The target was a ParB/Sulfiredoxin domain-containing protein from Hyphomicrobiales.

This was its sequence: MPYCLLPPTDLIPTEEVDARHVLELEDQIARAEYWKVPITAHKDALFIMDGHHRLAVAKRLQLKALPVVLLDYESVRVEAWRLGETITPEAIFAMARSGRKFPAKTTRHFFAAPLPECAIPLNDLRRATPP

And this was the starting antibody Fv: VH: QVQLVQSGAEVKKPGASVKVSCKAFGYTFTDAVIHWVRQAPGQGLEWVGWIIVGNGRIRYAQKFQGRVTMTRDTSISTAYMELSRLRSDDTAVYYCARGDFEKMKILDSWGQGTMVTVSS VL: DIQMTQSPSSVSASVGDRVTIACQASQYISNYLNWYQQRPGKAPQLLIYKASTLQSGVPSRFSGSGSGTDFTLTINSLQPEDFATYYCQQGYSVPITFGGGTKLEIK

Here is the predicted structure of the unmutated complex.
């Protein structure tokens, strides 16, 4: 499944992030000097399925674009991380629609196929207007 | 039952601003996206942008970035588009159109249009 | 941005005729293609979405087909109310984009 480049501001987060994990991830990505793992988002509604911390990093690094795989729930299954909780696609749509967010690590998405590795230099993402 | 009712025609001079309103009826306003689409006389349709009503997030077509502002007031079920620094080539009918949040890019209901005339 | 090319730009036909309008995308858009009808002096109205699904209330003489880059709107047995301009629109990516339109005129 291919990825595309989207501005970070196009994506709708539906979960809070852990600030310490964001800083750790930022350091990892900055040291690597390239972006390896695309964010996954809903094709129509543009909410994040996986990659909330990576979105936060992209904003902190002031990137103009980031790689995104656009998917729907026909090929993606979602569950709650925590025992005793139920998470459905409908609940996630409601969060995205309203602008509210779940606590960190609430939703867990399972993809039908491995996500592509993209290995994009950070300088390309800082300056590039995606083609 | 879905209905979008737009404000009346406007005549403006170059350099001015215009603000068009779009009042929604017959559905839960916050469940949808409002698009703005324009049509110059005798020309085709051109997407200006959208606002996701429930969360207030916007996207603008690159051509309008920096000149357009889309807002909404959920208490009166009304969306707004303001276009500044008007030029004669902004003369067009401006439509608002509704997309369901789960099918945001399908414009299933349209307002009647608002003619904006910019005369030099 | 995805360019949408419609052909023909205009067509003349008689009541009862069958008319076919083509729409081509500059890149792959799956089945995310919508058709709108615009009567003179009126707002566009959704006719078909996702290439082939008729909007509620649209007569069955309208049909859509295609996938990928090439799409077709077909009107069987034209009626007087069908003389209008038709637009395709891709809903695959933002910005959403429209074809240039096809004006259907009475012969």
């Amino acid at each position: 499944m291919p990825y595309c480049l989207l501005p970070p501001t196009d994506l709708i987060p539906t979960e809070e992030v852990d600030a310490r994990h964001v800083l750790e991830l930022e350091d990892q990505i900055a040291r690597a000097e390239y972006w390896k793992v695309p964010i996954t988002a809903h094709k129509d509604a543009l909410f994040i399925m996986d990659g909330h911390h990576r979105l936060a990093v992209a904003k902190r690094l002031q990137l103009k674009a980031l790689p995104v795989v656009l998917l729907d729930y026909e090929s993606v299954r979602v569950e709650a991380w925590r025992l005793g909780e139920t998470i459905t696609p409908e609940a996630i749509f409601a969060m995205a629609r309203s602008g509210r967010k779940f606590p960190a690590k609430t939703t867990r998405h399972f993809f039908a196929a491995p996500l592509p590795e993209c290995a994009i230099p950070l300088n390309d993402l800082r300056r590039a207007t995606p083609p | 039952q879905v209905q979008l009712v737009q404000s009346g025609a406007e005549v403006k001079k170059p350099g001015a601003s215009v603000k068009v309103s779009c009042k929604a009826f017959g559905y839960t306003f916050t469940d949808a996206v409002i698009h703005w689409v324009r049509q110059a006389p005798g020309q085709g349709l051109e997407w200006v942008g959208w606002i996701i009503v429930g969360n207030g997030r916007i996207r603008y077509a690159q051509k309008f970035q920096g000149r357009v502002t889309m807002t909404r007031d959920t208490s009166i079920s009304t969306a707004y588009m303001e276009l500044s620094r008007l030029r004669s080539d902004d003369t067009a009918v401006y439509y608002c159109a509704r997309g369901d949040f789960e099918k945001m890019k399908i414009l299933d209901s349209w307002g009647q249009g608002t003619m904006v005339t910019v005369s030099s | 941005d995805i360019q949408m090319t419609q052909s023909p730009s205009s067509v003349s036909a008689s009541v009862g005729d069958r008319v076919t309008i083509a729409c081509q995308a500059s890149q792959y858009i799956s089945n995310y293609l919508n058709w709108y009808q615009q009567r003179p002096g009126k707002a566009p109205q959704l006719l078909i979405y996702k290439a082939s699904t008729l909007q509620s209330g649209v007569p069955s003489r309208f049909s859509g087909s295609g996938s990928g880059t090439d799409f077709t709107l077909t009107i069987n047995s034209l009626q007087p109310e069908d003389f209008a301009t038709y637009y395709c629109q891709q809903g695959y990516s933002v910005p959403i984009t429209f074809g240039g339109g096809t004006k259907l005129e009475i012969k």

Every structure and binding effect here was computed from models, and none was measured.

## Step 1: H:D31E and H:F101Y

We began with H:D31E and H:F101Y. (H: and L: mark the binder's heavy and light chains, target residues have no prefix, and each chain is numbered sequentially.) H:Asp31 formed a salt bridge with Arg97, while H:Phe101 lay against Ala45, Phe93, Ala96 and Arg97.

The pair made a poorer predicted binder than the start. The variant could not be placed reliably on the target, so there were no contacts to tell us which replacement mattered.

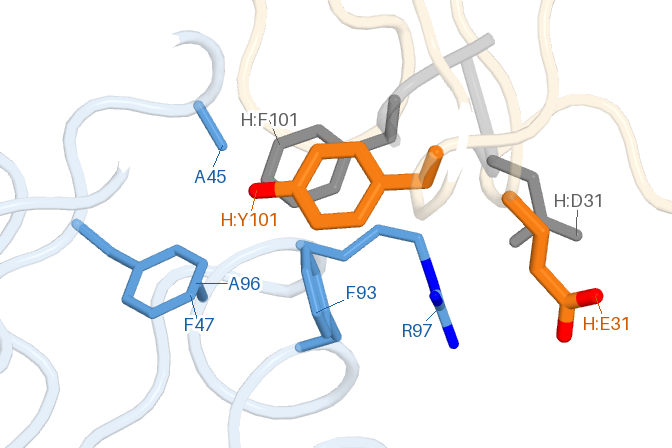
H:D31E and H:F101Y near Ala45, Phe93, Ala96 and Arg97, with old side chains in gray, new ones in orange and target residues in blue. In every panel, a dashed line is a polar contact in that particular model; the text counts only contacts that most of the models share.

## Step 2: H:F101Y

Next came H:F101Y alone, adding a hydroxyl to the ring that rested on Ala45, Phe93, Ala96 and Arg97.

The predicted effect was negative, and the start remained the running best. No dependable binding geometry emerged. Perhaps, in this background, burying a polar group on that largely nonpolar patch cost more than it returned.

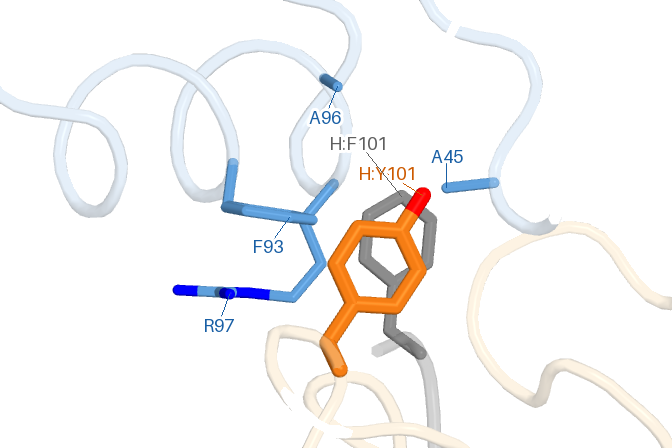
H:F101Y beside Ala45, Phe93, Ala96 and Arg97.

## Step 3: H:G54H, H:K105L and L:Y32N

This step combined H:G54H, H:K105L and L:Y32N. H:Gly54 grazed Arg97 and Ser98. H:Lys105 hydrogen-bonded to the backbone of Lys43, despite their like charges, and L:Tyr32 leaned on that same lysine.

Together they were expected to hurt, and were dropped. The antibody's placement was uncertain. Crowding by the histidine was one possible cause, and a lost grip on Lys43 another.

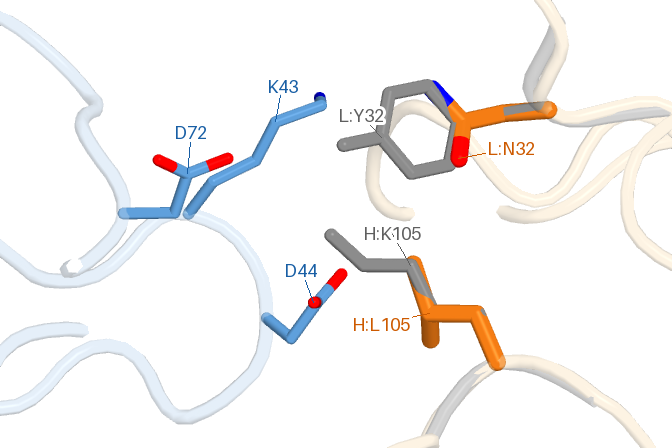
H:K105L and L:Y32N, overlaid on the earlier pose near Lys43, Asp44 and Asp72.

## Step 4: H:F101Y and L:Y32D

Now H:F101Y came with L:Y32D, altering both the ring on the Ala45 and Phe93 patch and the tyrosine against Lys43.

This was a better predicted binder, and it became the running best. H:Tyr101 kept the old ring's contacts, reached Ile12 and hydrogen-bonded to the Ala45 backbone. H:Met104 picked up Leu46, L:Pro95 met Pro131, and L:Tyr92 let go of Lys43, whose like-charged neighbor was now L:Lys50 instead of H:Lys105.

Only L:Y32D separated this from step 2, so it made the difference. Yet L:Asp32 sat near Asp44, another negative charge. Its benefit was probably indirect, with the smaller side chain letting the interface settle differently.

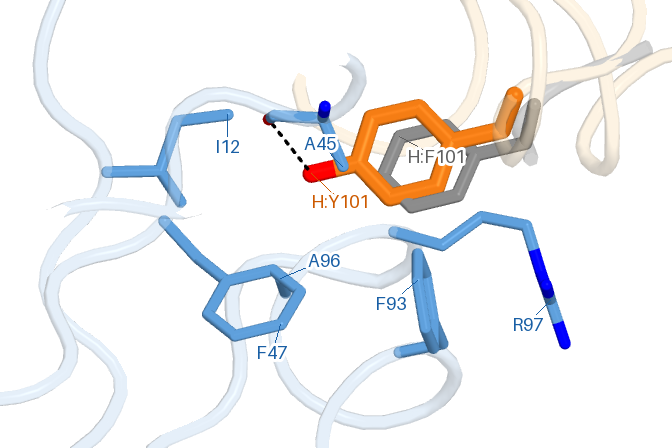
H:F101Y among Ile12, Ala45, Phe93, Ala96 and Arg97.

## Step 5: H:D31E, H:R59M and L:G91S

On that design came H:D31E, H:R59M and L:G91S. H:Asp31 paired with Arg97. H:Arg59 made a salt bridge to Asp10 and a hydrogen bond to the Pro131 backbone, while L:Gly91 had no consistent partner on the target.

The predicted effect was strongly negative, and the model offered no trustworthy complex. Methionine could supply neither of the arginine's polar interactions, making it a suspect, though only one of three.

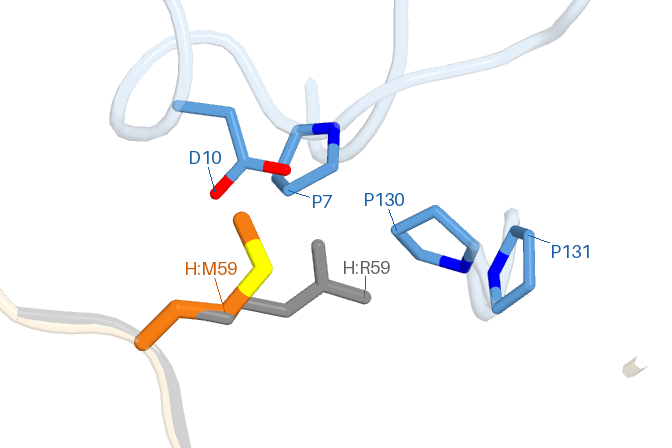
H:R59M, superimposed on the earlier pose beside Asp10 and Pro131.

## Step 6: H:N55Q

H:N55Q lengthened one side chain by a single methylene. H:Asn55 hydrogen-bonded to the backbone of Ala96, and its own backbone bonded to that of Arg97.

That small change gave a far poorer predicted binder, with no reliable docking. With the two backbones so close, a longer amide may have been unable to reach Ala96 without pushing the loop away.

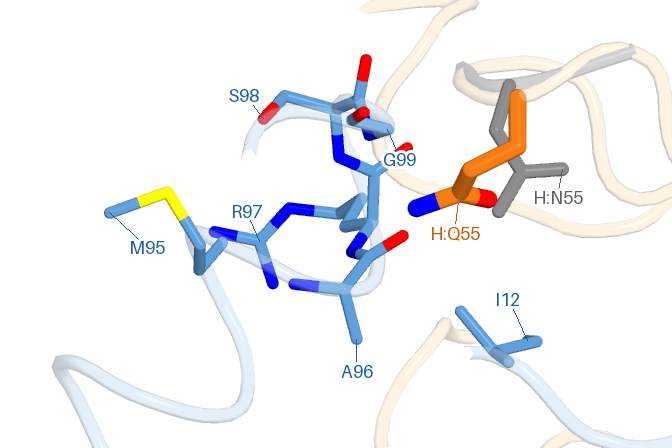
H:N55Q, overlaid on the earlier pose near Ile12, Ala96 and Arg97.

## Step 7: H:R59M, L:G91S and L:Y92N

Here H:R59M and L:G91S were joined by L:Y92N. H:Arg59 held Asp10 and Pro131, and neither light-chain residue steadily touched the target in the running best.

The set was expected to hurt badly, and the step 4 design stood. The complex was too uncertain to read. Losing the arginine's salt bridge may have contributed, but so might reshaping the light-chain loop.

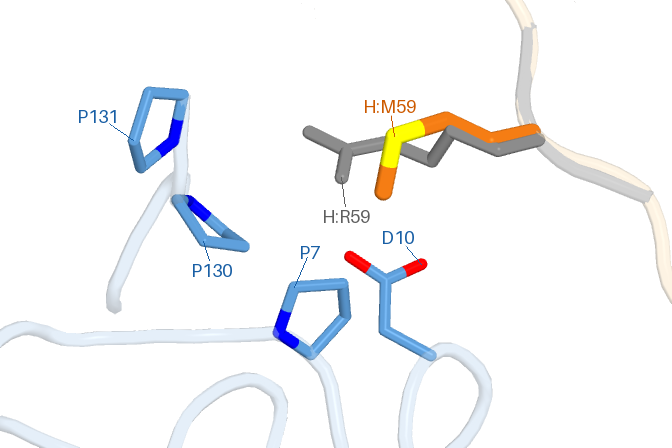
H:R59M, placed on the earlier pose near Pro7, Asp10, Pro130 and Pro131.

## Step 8: H:Y101F, H:M104K and L:G91S

Then came H:Y101F, H:M104K and L:G91S. H:Tyr101 bonded to the Ala45 backbone from its nonpolar patch, H:Met104 lay along Asp44, Ala45 and Leu46, and L:Gly91 had no regular contact.

The predicted effect was about neutral, so the running best was unchanged. H:Phe101 kept the packing but lost the hydrogen bond. H:Lys104 traded packing for hydrogen bonds to the Asp44 and Ala45 backbones, and L:Ser91 found no partner. Gains and losses may have cancelled, and in this combination the tyrosine hydroxyl appeared dispensable.

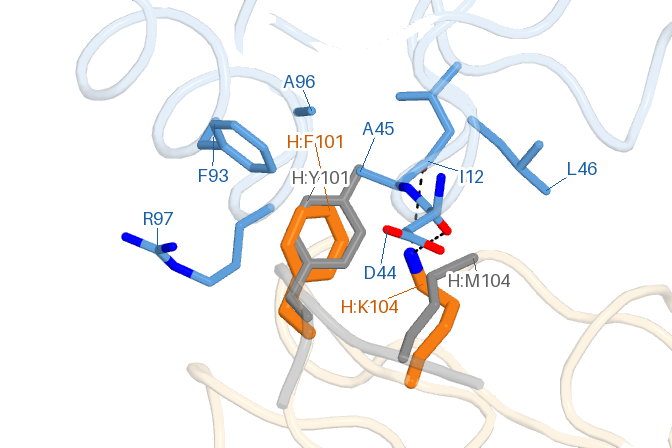
H:Y101F and H:M104K with Asp44, Ala45, Leu46 and Phe93.

## Step 9: H:D31E, H:D100P and L:G91S

The next replacements were H:D31E, H:D100P and L:G91S. Of the old residues, only H:Asp31 consistently engaged the target, through packing and a salt bridge with Arg97.

These were expected to help, and all three entered the running best. H:Glu31 still touched Arg97, but the salt bridge now came from H:Glu102, and L:Pro95 lost Pro131. Neither H:Pro100 nor L:Ser91 made lasting contact. Proline may have stiffened the loop carrying H:Tyr101 and H:Glu102, although no variant isolated its contribution.

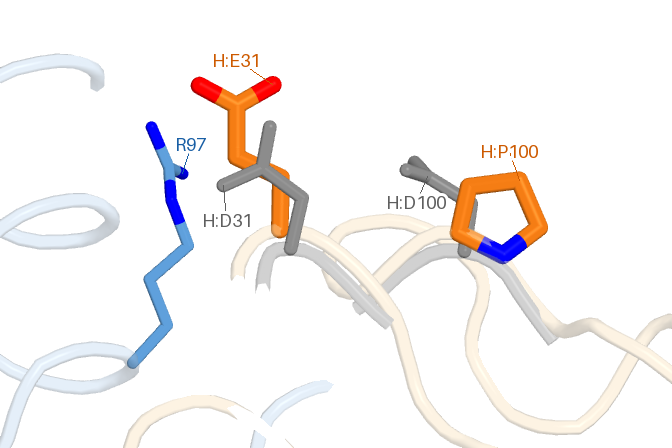
H:D31E and H:D100P, shown with Arg97.

## Step 10: H:E31D, H:N55F and H:E102L

H:E31D, H:N55F and H:E102L all altered neighbors of Arg97. H:Glu31 rested against it, H:Asn55 bonded to the backbone there and at Ala96, and H:Glu102 paired with its charge while touching Phe93.

The result was a much poorer predicted binder, without a credible placement. Two nonpolar side chains had displaced polar partners of this helix, which plausibly removed much of what oriented the antibody.

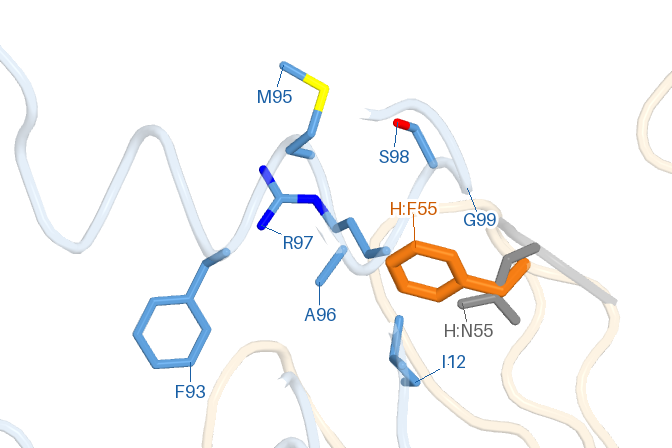
H:N55F, overlaid on the earlier pose near Ile12, Phe93, Ala96 and Arg97.

## Step 11: H:E31D and H:N55T

What about H:E31D with H:N55T? This shortened the acid lying against Arg97 and replaced the asparagine bonded to the Ala96 and Arg97 backbones.

The predicted effect was sharply negative, and the binding geometry was unresolved. Threonine, though polar, was probably too short and branched to reproduce the asparagine's bond, but the two replacements could not be separated.

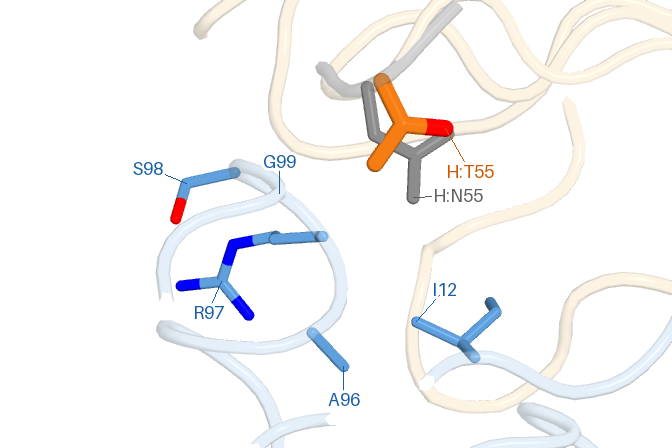
H:N55T, superimposed on the earlier pose beside Ala96, Arg97 and Ser98.

## Step 12: H:N55H

H:N55H changed only the asparagine that held the backbone at Ala96 and Arg97.

It was expected to hurt greatly, leaving the step 9 design in place. No convincing complex was modelled. Histidine could offer hydrogen bonds too, so the site seemed to demand asparagine's particular size and geometry.

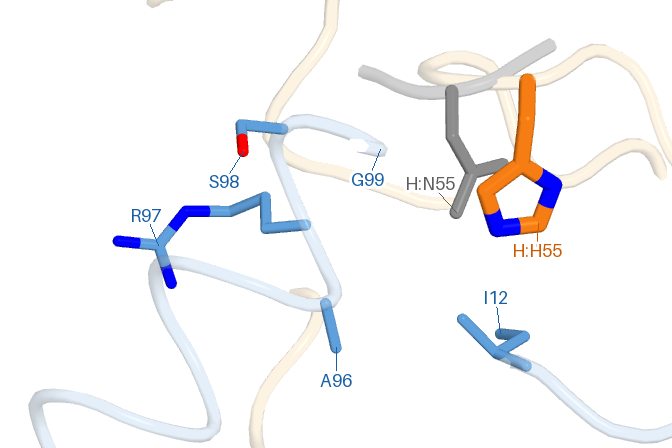
H:N55H near Ile12, Ala96, Arg97 and Ser98.

## Step 13: H:G99A

H:G99A added a methyl group in the third heavy-chain binding loop, where H:Gly99 had no persistent contact with the target.

The variant was a better predicted binder and took over as the running best. H:Ala99 had no such contact either, so the contacts did not explain the gain. Alanine may have restricted the loop to shapes that suited the target.

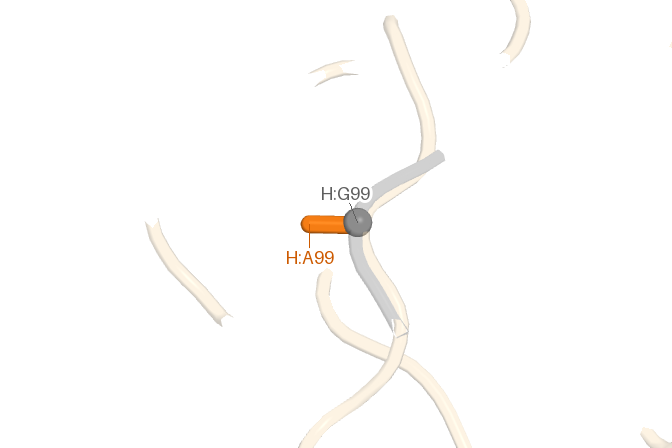
H:G99A, with no target residue close enough to be drawn.

## Step 14: H:R59M

Now H:R59M appeared by itself, removing the arginine that lay against Asp10, paired with its charge and bonded to the Pro131 backbone.

The predicted effect was negative, and the arginine stayed. H:Met59 still touched Asp10 but made neither polar interaction, and both H:Trp50 and H:Met104 lost contact with Leu46. Packing alone apparently could not stand in for the charged group. That fitted steps 5 and 7, though their losses were larger.

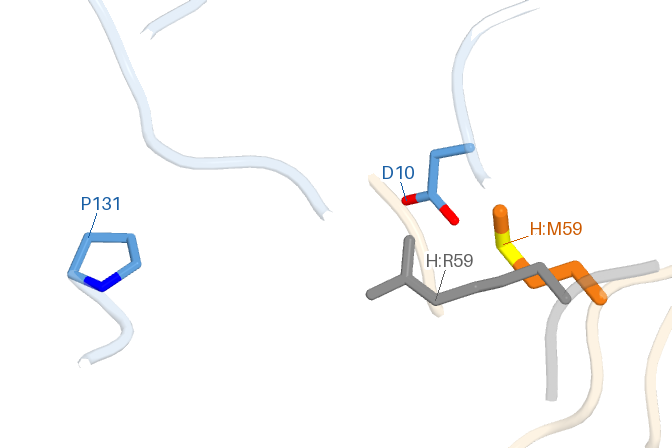
H:R59M beside Asp10 and Pro131.

## Step 15: H:W50M, H:N55Q and H:R57I

H:W50M, H:N55Q and H:R57I reworked the second heavy-chain loop. H:Trp50 touched Leu46, and H:Asn55 held Ala96 and Arg97. H:Arg57 hydrogen-bonded to the Thr9 and Leu11 backbones and lay against Ile12, close to the like-charged Lys59.

This far poorer predicted binder was set aside. The antibody shifted: H:Met50 lost Leu46, H:Gln55 rested on Ile12, and H:Ile57 touched Asp10, Ile12 and Leu46. H:Arg59 also lost its bond to Pro131. New salt bridges joined H:Glu31 to Arg97 and H:Lys105 to Asp44, but seemingly could not repay the lost backbone hydrogen bonds.

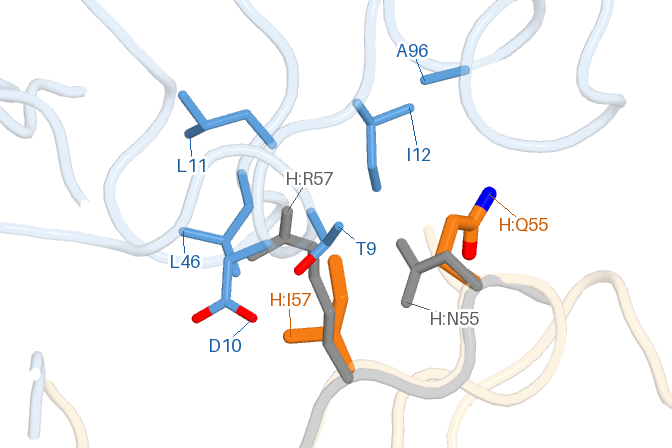
H:R57I and H:N55Q near Thr9, Leu11, Ile12 and Ala96, with the old binder overlaid on the new pose.

## Step 16: H:G54Q, H:Y101W and H:M104V

Next were H:G54Q, H:Y101W and H:M104V. H:Gly54 brushed Arg97 and Ser98, H:Tyr101 sat among Ile12, Ala45, Phe93, Ala96 and Arg97, and H:Met104 covered Asp44 through Leu46.

The combination was expected to hurt severely, and its position on the target was in doubt. The two enlarged side chains may have crowded the interface while valine fell short of it.

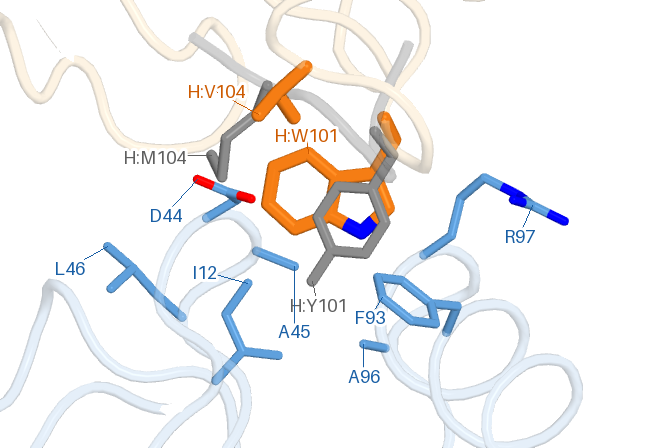
H:Y101W and H:M104V with Ile12, Asp44, Ala45, Leu46 and Phe93.

## Step 17: H:Y101W

H:Y101W alone replaced the tyrosine that filled that patch and bonded to the Ala45 backbone.

The predicted effect was strongly negative, and the tyrosine was kept. There was no reliable complex to inspect. Since phenylalanine had been tolerated in step 8, tryptophan's bulk was a likelier cause than the missing hydroxyl.

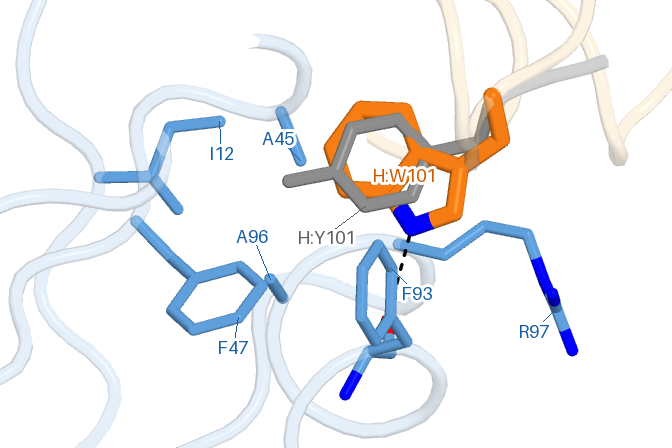
H:Y101W among Ile12, Ala45, Phe47, Phe93, Ala96 and Arg97.

## What the predictions favored

The overall best was the step 13 design, carrying H:D31E, H:G99A, H:D100P, H:F101Y, L:Y32D and L:G91S. It was a far better predicted binder than the start, although confidence in its modelled interface was only moderate.

This was its sequence: VH: QVQLVQSGAEVKKPGASVKVSCKAFGYTFTEAVIHWVRQAPGQGLEWVGWIIVGNGRIRYAQKFQGRVTMTRDTSISTAYMELSRLRSDDTAVYYCARAPYEKMKILDSWGQGTMVTVSS VL: DIQMTQSPSSVSASVGDRVTIACQASQYISNDLNWYQQRPGKAPQLLIYKASTLQSGVPSRFSGSGSGTDFTLTINSLQPEDFATYYCQQSYSVPITFGGGTKLEIK

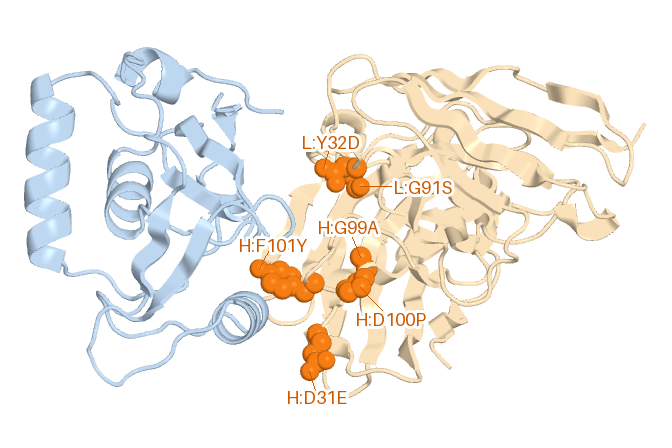
The whole final complex, with the target pale blue, the binder pale orange and side chains that differ from the start as orange spheres.

So what did this target want? The predictions favored an interface carried mainly by the heavy chain. In its second loop, that meant precise polar partners: H:Asn55 on the Ala96 and Arg97 backbones, and positively charged H:Arg59 at Asp10. H:Arg57 added bonds to the Thr9 and Leu11 backbones and H:Trp50 covered Leu46, though neither was changed alone.

In the third loop, they favored a single aromatic ring at H:101, on the patch around Ala45 and Phe93. Beside it, the best design had acidic H:Glu102 at Arg97 and a long side chain at H:104. They also favored changes with no attractive contact of their own: alanine at H:99, aspartate at L:32 alongside H:Tyr101, and possibly proline at H:100.

The predictions argued against replacing H:Asn55, even with glutamine, against trading H:Arg59 for a nonpolar chain, and against enlarging H:101 to tryptophan.